A leucine on the last helix of ribosomal protein L7Ae/L30e/S12e/Gadd45, from Thermoanaerobacteraceae, lay at the heart of the site studied here. With a nearby proline and valine it formed a hydrophobic patch, bordered by charged side chains and the exposed edge of a strand. The binder was a nanobody (VHH) of 117 residues. However plausible, the structures and binding effects described were all computed, not measured.

Target sequence: MSGIRSVRQYLGLGQRAGQVVSGDFVVRVKLRKKEAHLVIVAGDAAASTVRDIERLAKHASVPVVKFGTKMELGSALGRSPRAVVAVLNKPLADRILEILGGTKGE

Starting nanobody: EVQLVESGGGLVQPGGSLTLSCAASGFTFSKYHAAWYRQAPGKKRELVAFIDYLGNTRYMDSVKGRFTISRDNAKNSVYLQMNSLRAEDTAVYYCAAWQNGVPGGSWGQGTLVTVSS

This is the structural model for those sequences.
């Protein structure tokens, strides 16, 4: 299975372990507290939400990646559609970034 | 279609420095994430450094403090400054860039870095 399945699986595991949060308000809180290591924004997220999250992430020096749709992110977490997800665990964030940049060339 | 060309590799002694460049074409680079990966003989390709479209960076622990990723959106380029090189850094280095969706974007032919006494 491609990197999409792997990222979805890691997000699901992270959610169950309490290492992932989702939703505009809680992600902003985690960014301000410097508890996020990676922010994932759905490709179809509203522009205003994206701009606000980007400002907070830039201030906190936290990487932002665009991945999937709101429906796909929600499904990975067992939730309704989610525009924004924050990864709170550094090893999990590192693994997701590694997968996102492609590992298929082995 | 996205095209990425890596350059700047070569032979360097331990403790030396090298700057890798990645030139992008076929797209507006300023909206893309970029990363450097490397693959040593007999090993899987691994992430080295990541830079998002906002300029936020992240490094794997083995290179943190020694390598710096940067971007110049006006030149559609991303760079990897490698300092304090070690034999373990010997690998083919690849540039990748993507805007959204699935990983596994374009991979150039790579640029070889050899760190040897």
């Amino acid at each position: 299975m491609s990197g999409i399945r792997s990222v979805r699986q890691y997000l699901g595991l992270g959610q169950r372990a309490g290492q992932v949060v989702s939703g505009d308000f809680v992600v902003r809180v985690k960014l301000r507290k410097k508890e996020a290591h990676l922010v994932i924004v759905a490709g179809d997220a509203a522009a205003s939400t994206v701009r606000d999250i980007e400002r907070l992430a830039k201030h906190a020096s936290v990487p932002v990646v665009k991945f999937g749709t709101k429906m796909e992110l929600g499904s990975a977490l067992g939730r309704s559609p989610r525009a924004v997800v924050a990864v709170l665990n550094k090893p999990l964030a590192d693994r997701i970034l590694e997968i996102l940049g492609g590992t298929k060339g082995e | 279609e996205v095209q990425l060309v890596e350059s700047g590799g070569g032979l360097v002694q331990p403790g030396g420095s090298l700057t890798l460049s990645c030139a992008a074409s076929g797209f507006t680079f300023s909206k893309y994430h970029a990363a450097w990966y490397r693959q040593a003989p007999g090993k899987k390709r691994e992430l080295v450094a990541f830079i998002d479209y906002l300029g936020n960076t992240r490094y794997m622990d083995s290179v943190k403090g020694r390598f710096t990723i940067s971007r110049d959106n006006a030149k559609n380029s991303v760079y990897l400054q490698m300092n304090s090189l070690r034999a373990e850094d010997t690998a083919v280095y690849y540039c990748a860039a993507w805007q959204n969706g699935v990983p596994g974007g374009s991979w150039g032919q790579g640029t070889l870095v050899t760190v040897s006494s």

Residues were numbered sequentially along each chain, without an antibody scheme. At the outset, that leucine, target L97, met binder L47, F50 and R58. The nanobody's CDR2 followed the target strand around V64, while CDR3 reached towards the target's termini. Each candidate added one binder mutation to the incumbent, the best design so far, and the mutation was kept only if predicted binding improved.

## Candidate 1: F50K

The F50K variant showed greatly reduced predicted binding. In CDR2, F50 had rested on target P63, V65 and L97; with lysine, the complex could not be modelled reliably. Burying a charge against this nonpolar patch was probably too costly.

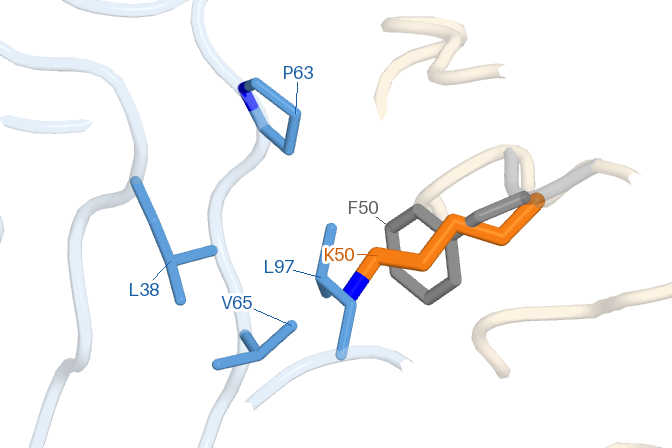
F50K laid onto the earlier pose, with the old side chain gray, the new one orange, and target L38, P63, V65 and L97 blue. Each close-up shows one of several predicted models, with close polar atoms joined by dashes; a bond that most other predictions lack is treated as absent in the text.

## Candidate 2: Y53Q

The Y53Q variant's modelled grip was far looser than before. Y53, in CDR2, had hydrogen-bonded to target E54 and lain against E54, V64 and K66. The smaller, flexible glutamine found no lasting partner, and neighbouring binder L54 lost touch with target V64.

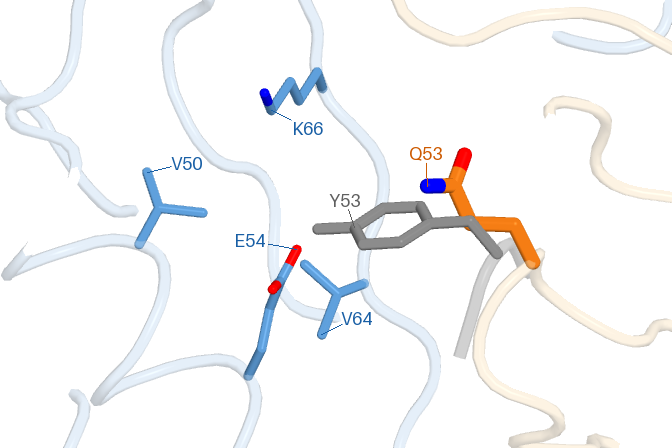
Y53Q beside target V50, E54, V64 and K66.

## Candidate 3: R58G

R58G gave a much worse predicted binder. This CDR2 arginine had formed a salt bridge with target D94, hydrogen-bonded to the H37 backbone and leaned on H37, P63, K90 and L97. Glycine retained none of this and the binder shifted, suggesting that the side chain had served as an anchor.

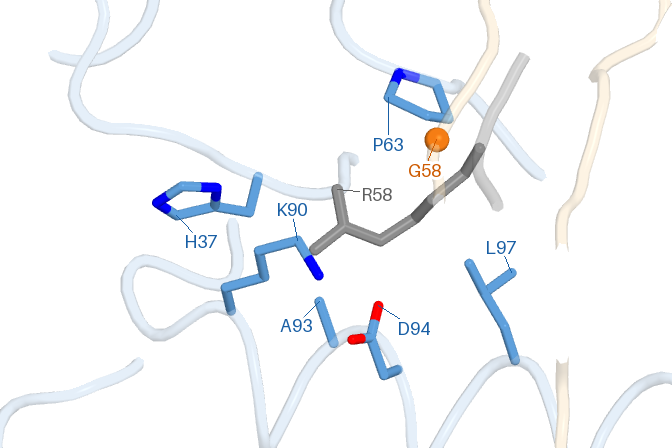
R58G with target H37, P63, K90, D94 and L97.

## Candidate 4: D52Y

After D52Y, computed affinity fell far below the incumbent's. D52, in CDR2, had hydrogen-bonded to the backbone of target V64. No dependable placement emerged for the variant, perhaps because a bulky ring could not fit so close to the strand.

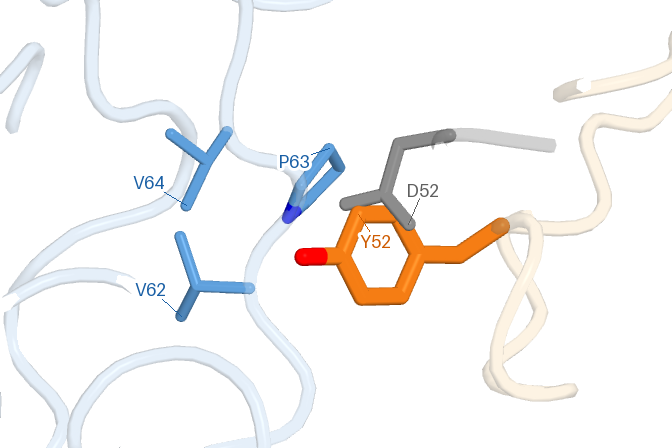
D52Y near target V62, P63 and V64.

## Candidate 5: Y53I

The Y53I variant showed essentially unchanged predicted binding. Like glutamine, isoleucine gave up the tyrosine's contacts with target E54, V64 and K66, and binder L54 again left target V64. The contacts therefore did not explain why isoleucine was tolerated where glutamine was not.

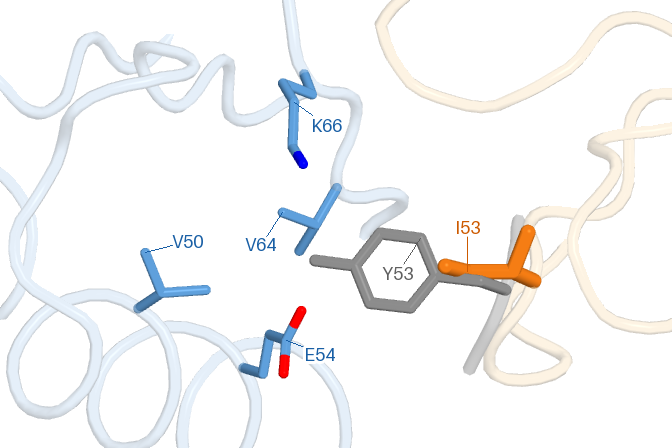
Y53I beside target V50, E54, V64 and K66.

## Candidate 6: R58Y

With R58Y, the modelled grip became far tighter. Tyrosine surrendered the salt bridge to target D94 but hydrogen-bonded to that side chain and to the backbone of K90 and D94. It still lay against target H37, P63, K90 and L97, and now also covered A93 and D94. A neutral ring with a polar tip plausibly suited this partly hydrophobic surface, while removing a positive charge from beside target K90. This variant became the incumbent.

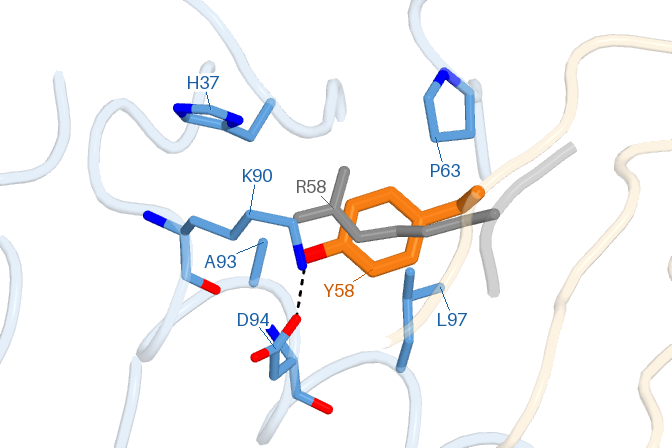
R58Y among target H37, P63, K90, A93, D94 and L97.

## Candidate 7: Y58K

Y58K made a much worse binder in the predictions. Lysine restored the salt bridge to target D94, but lost the tyrosine's hydrogen bonds and its packing against H37 and K90, and put like charge near K90 again. Binder Y37 also parted from target L97 and E98. The ion pair apparently could not replace the ring's fit.

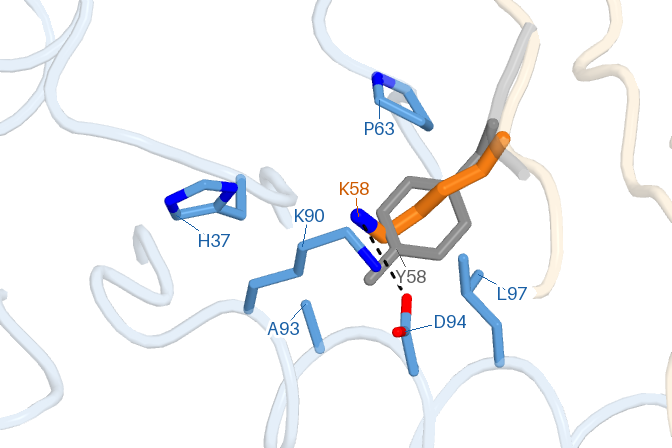
Y58K among target H37, P63, K90, A93, D94 and L97.

## Candidate 8: F50M

F50M brought a loss of predicted affinity relative to the incumbent. Methionine still reached target P63 and L97 but missed V65, so hydrophobicity alone seemed insufficient. Elsewhere, binder N100 gained a hydrogen bond to the target G68 backbone, and binder W107 lost its bond to the target G101 backbone.

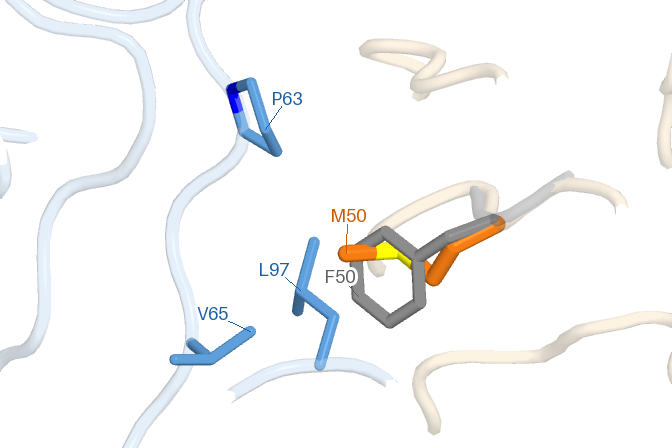
F50M with target P63, V65 and L97.

## Candidate 9: N100L

The N100L variant showed about the same computed binding. In CDR3, N100 had hydrogen-bonded to the backbone of target K66 and F67, whereas leucine kept only the packing against K66. Those bonds may have been worth little more than bonds to water.

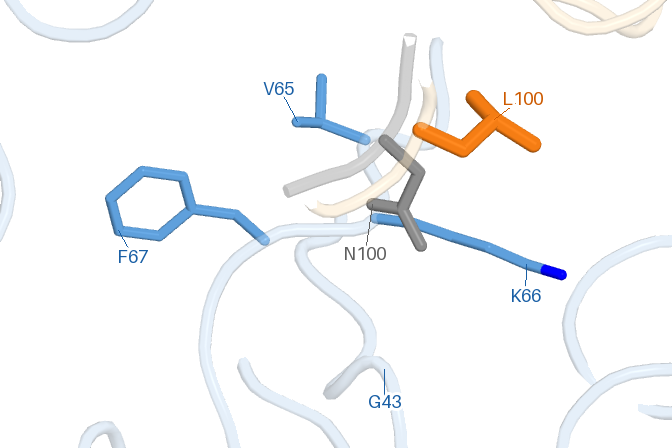
N100L near target V65, K66 and F67.

## Candidate 10: Y53W

The Y53W variant's predicted hold was looser than before. In this incumbent, Y53 touched only target E54. Tryptophan spread onto target V64 and K66 too, but the E54 hydrogen bond disappeared, as did binder L54's contact with target V64. The wider coverage seemingly failed to repay those losses.

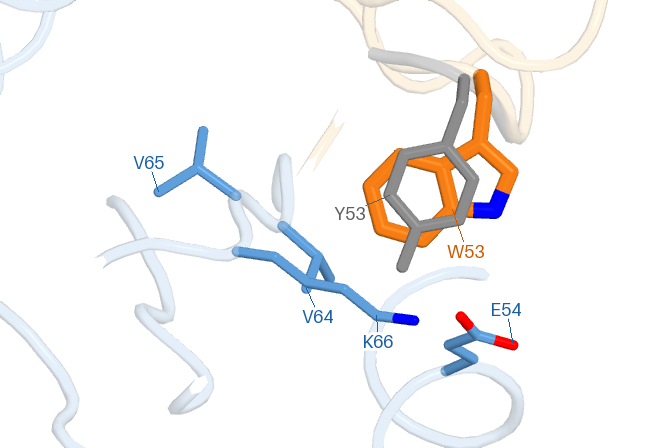
Y53W beside target E54, V64, V65 and K66.

## Candidate 11: Y59D

Y59D yielded a far poorer modelled binder. This CDR2 position bonded to target K90 through its backbone both before and after. However, binder D61 now sat near the like-charged target D94, and binder Y37 lost its bond to the target L97 backbone and its packing on E98. The harm was probably indirect, through added negative charge or lost support for neighbouring residues.

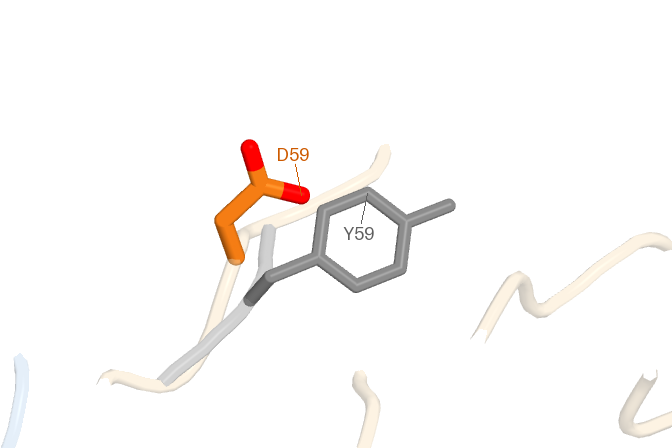
Y59D, with no target residue near enough to be drawn.

## Candidate 12: Y53Q

After Y53Q, now made alongside Y58, predicted affinity dropped far below the incumbent's. Glutamine kept the hydrogen bond to target E54 but not the packing, suggesting that the bond alone was inadequate. Binder L54, W98 and W107 also lost contacts with target V64, L100 and G101, respectively.

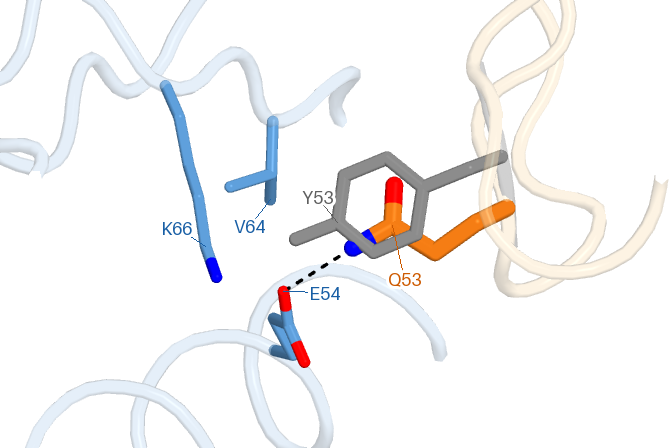
Y53Q with target E54, V64 and K66.

## Candidate 13: F50W

The F50W variant showed sharply reduced computed binding. Tryptophan kept target V65 and L97 but exchanged P63 for L100, and binder W107 lost its bond to the target G101 backbone. The larger ring appeared unable to sit where phenylalanine had.

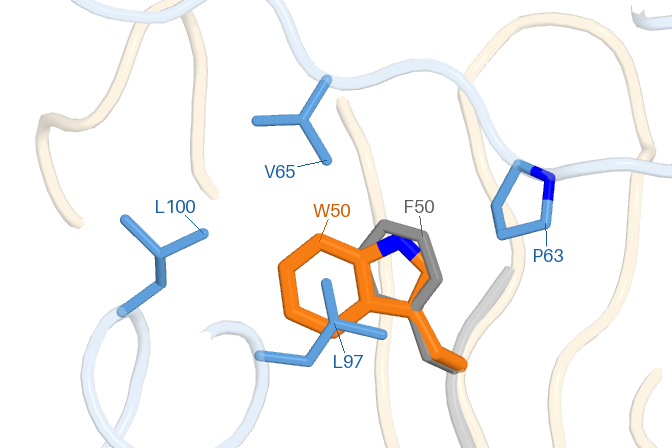
F50W with target P63, V65, L97 and L100.

## Candidate 14: F50L

With F50L, the modelled grip was much looser. Leucine lost target V65 and only grazed P63 and L97, probably lacking the ring's reach and flat face. Binder N100 gained a bond to the target backbone at G68, while binder Y37 lost one at E98.

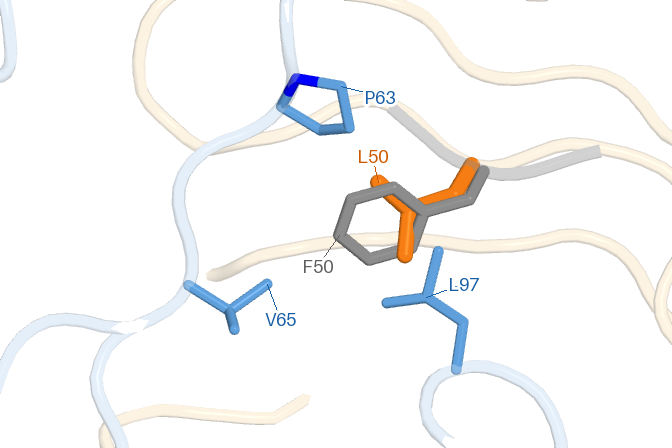
F50L with target P63, V65 and L97.

## Candidate 15: T57V

T57V produced no appreciable change in predicted binding. This CDR2 threonine had merely brushed target S61 and P63, and the similarly shaped valine brushed only P63. Binder Y37 lost its bond to the target E98 backbone at little apparent cost.

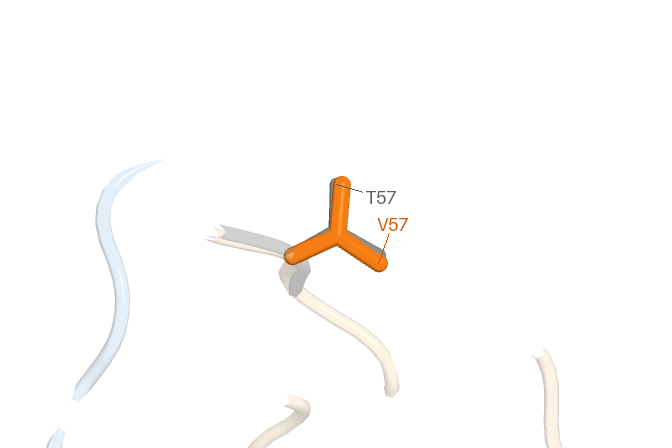
T57V, with no target residue close enough to appear.

## Candidate 16: P103Y

After P103Y, the binder gained predicted affinity over the incumbent. The CDR3 proline had no persistent contact in that design, whereas tyrosine reached target G3, I4, I99, L100 and G102. Covering this largely nonpolar surface, where the target's N-terminus met its last helix, apparently outweighed losing binder Y37's bond to the target L97 backbone and binder L54's contact with target V64. The mutation was carried forward with R58Y.

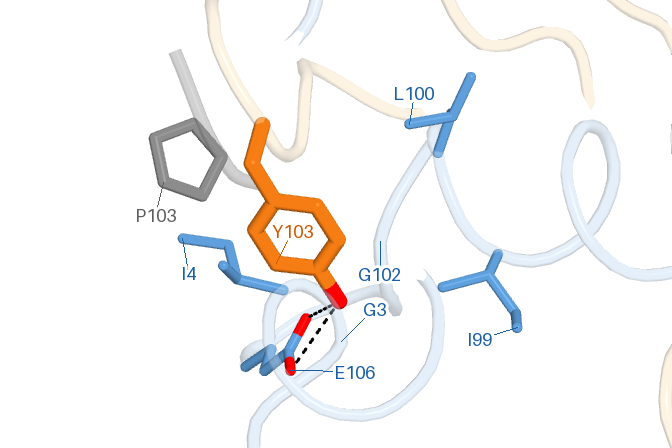
P103Y among target G3, I4, I99, L100 and G102.

## Candidate 17: D52Y

The D52Y variant of the new incumbent showed greatly reduced predicted binding. Aspartate had touched target P63 and bonded to the V64 backbone; with tyrosine, the binder's position was again uncertain. Gains elsewhere evidently did not offset the presumed crowding at the strand.

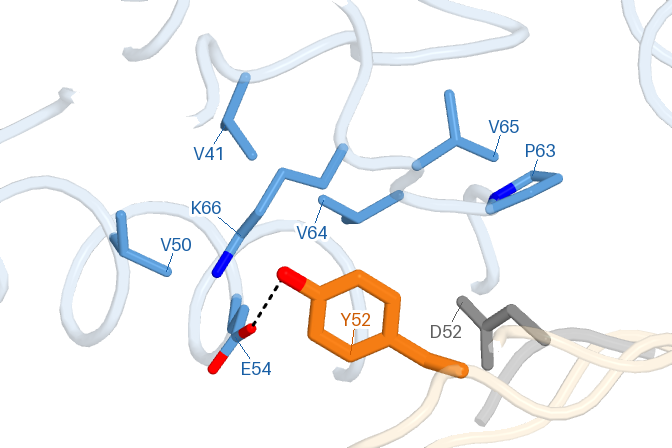
D52Y near target E54, P63, V64, V65 and K66.

## Candidate 18: Y103F

The Y103F variant's computed grip was about as tight as before. Phenylalanine let go of target G3 and I4 but stayed on I99, L100 and G102, implying that the ring mattered more than the hydroxyl. Tyrosine was retained.

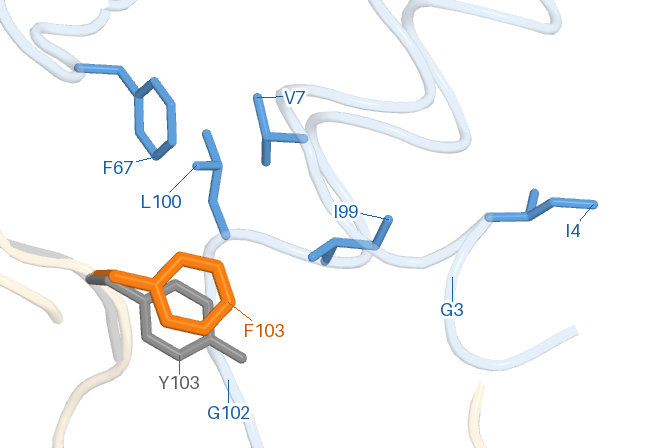
Y103F among target G3, I4, I99, L100 and G102.

## Candidate 19: W98V

W98V gave a far worse predicted binder. The CDR3 tryptophan had covered target L100 and G101, while valine reached only L100, and binder Y103 slipped off target I4. Binder L54 regained target V64, and binder G101 made a backbone hydrogen bond with target K66, but these seemingly could not compensate for the missing ring.

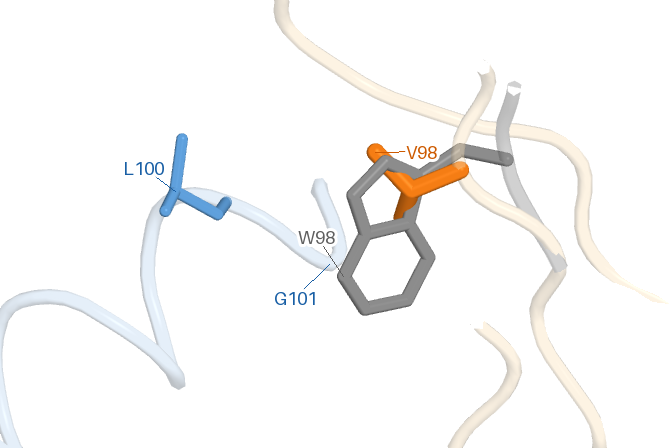
W98V beside target L100 and G101.

## The final design

The best design overall was candidate 16, which carried R58Y and P103Y. It was predicted to bind far better than the starting nanobody, and its interface was modelled with confidence.

Final sequence: EVQLVESGGGLVQPGGSLTLSCAASGFTFSKYHAAWYRQAPGKKRELVAFIDYLGNTYYMDSVKGRFTISRDNAKNSVYLQMNSLRAEDTAVYYCAAWQNGVYGGSWGQGTLVTVSS

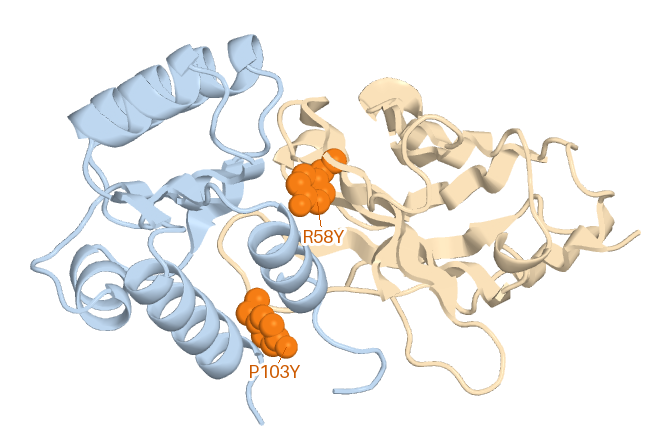
The final complex, with the target pale blue, the binder pale orange, and the mutated side chains Y58 and Y103 as orange spheres.

The predictions favored aromatic side chains fitted to the target's nonpolar surfaces. Binder position 50 did best with phenylalanine across target P63, V65 and L97, and position 58 with tyrosine beside target K90 and D94. In CDR3, tryptophan at 98 and either tyrosine or phenylalanine at 103 covered the region around target L100. Binder D52 supplied a short polar link to the target strand, and position 53 accepted tyrosine or isoleucine. Positions 57 and 100 tolerated the nonpolar replacements tried, without benefit.

The predictions disfavored charged, aliphatic or larger side chains at binder position 50, a bulky ring at 52, glutamine or tryptophan at 53, glycine or positive charge at 58, aspartate at 59 and the small valine at 98. Overall, they pointed to closely fitting rings around target L97 and L100, supported by hydrogen bonds to the exposed backbone.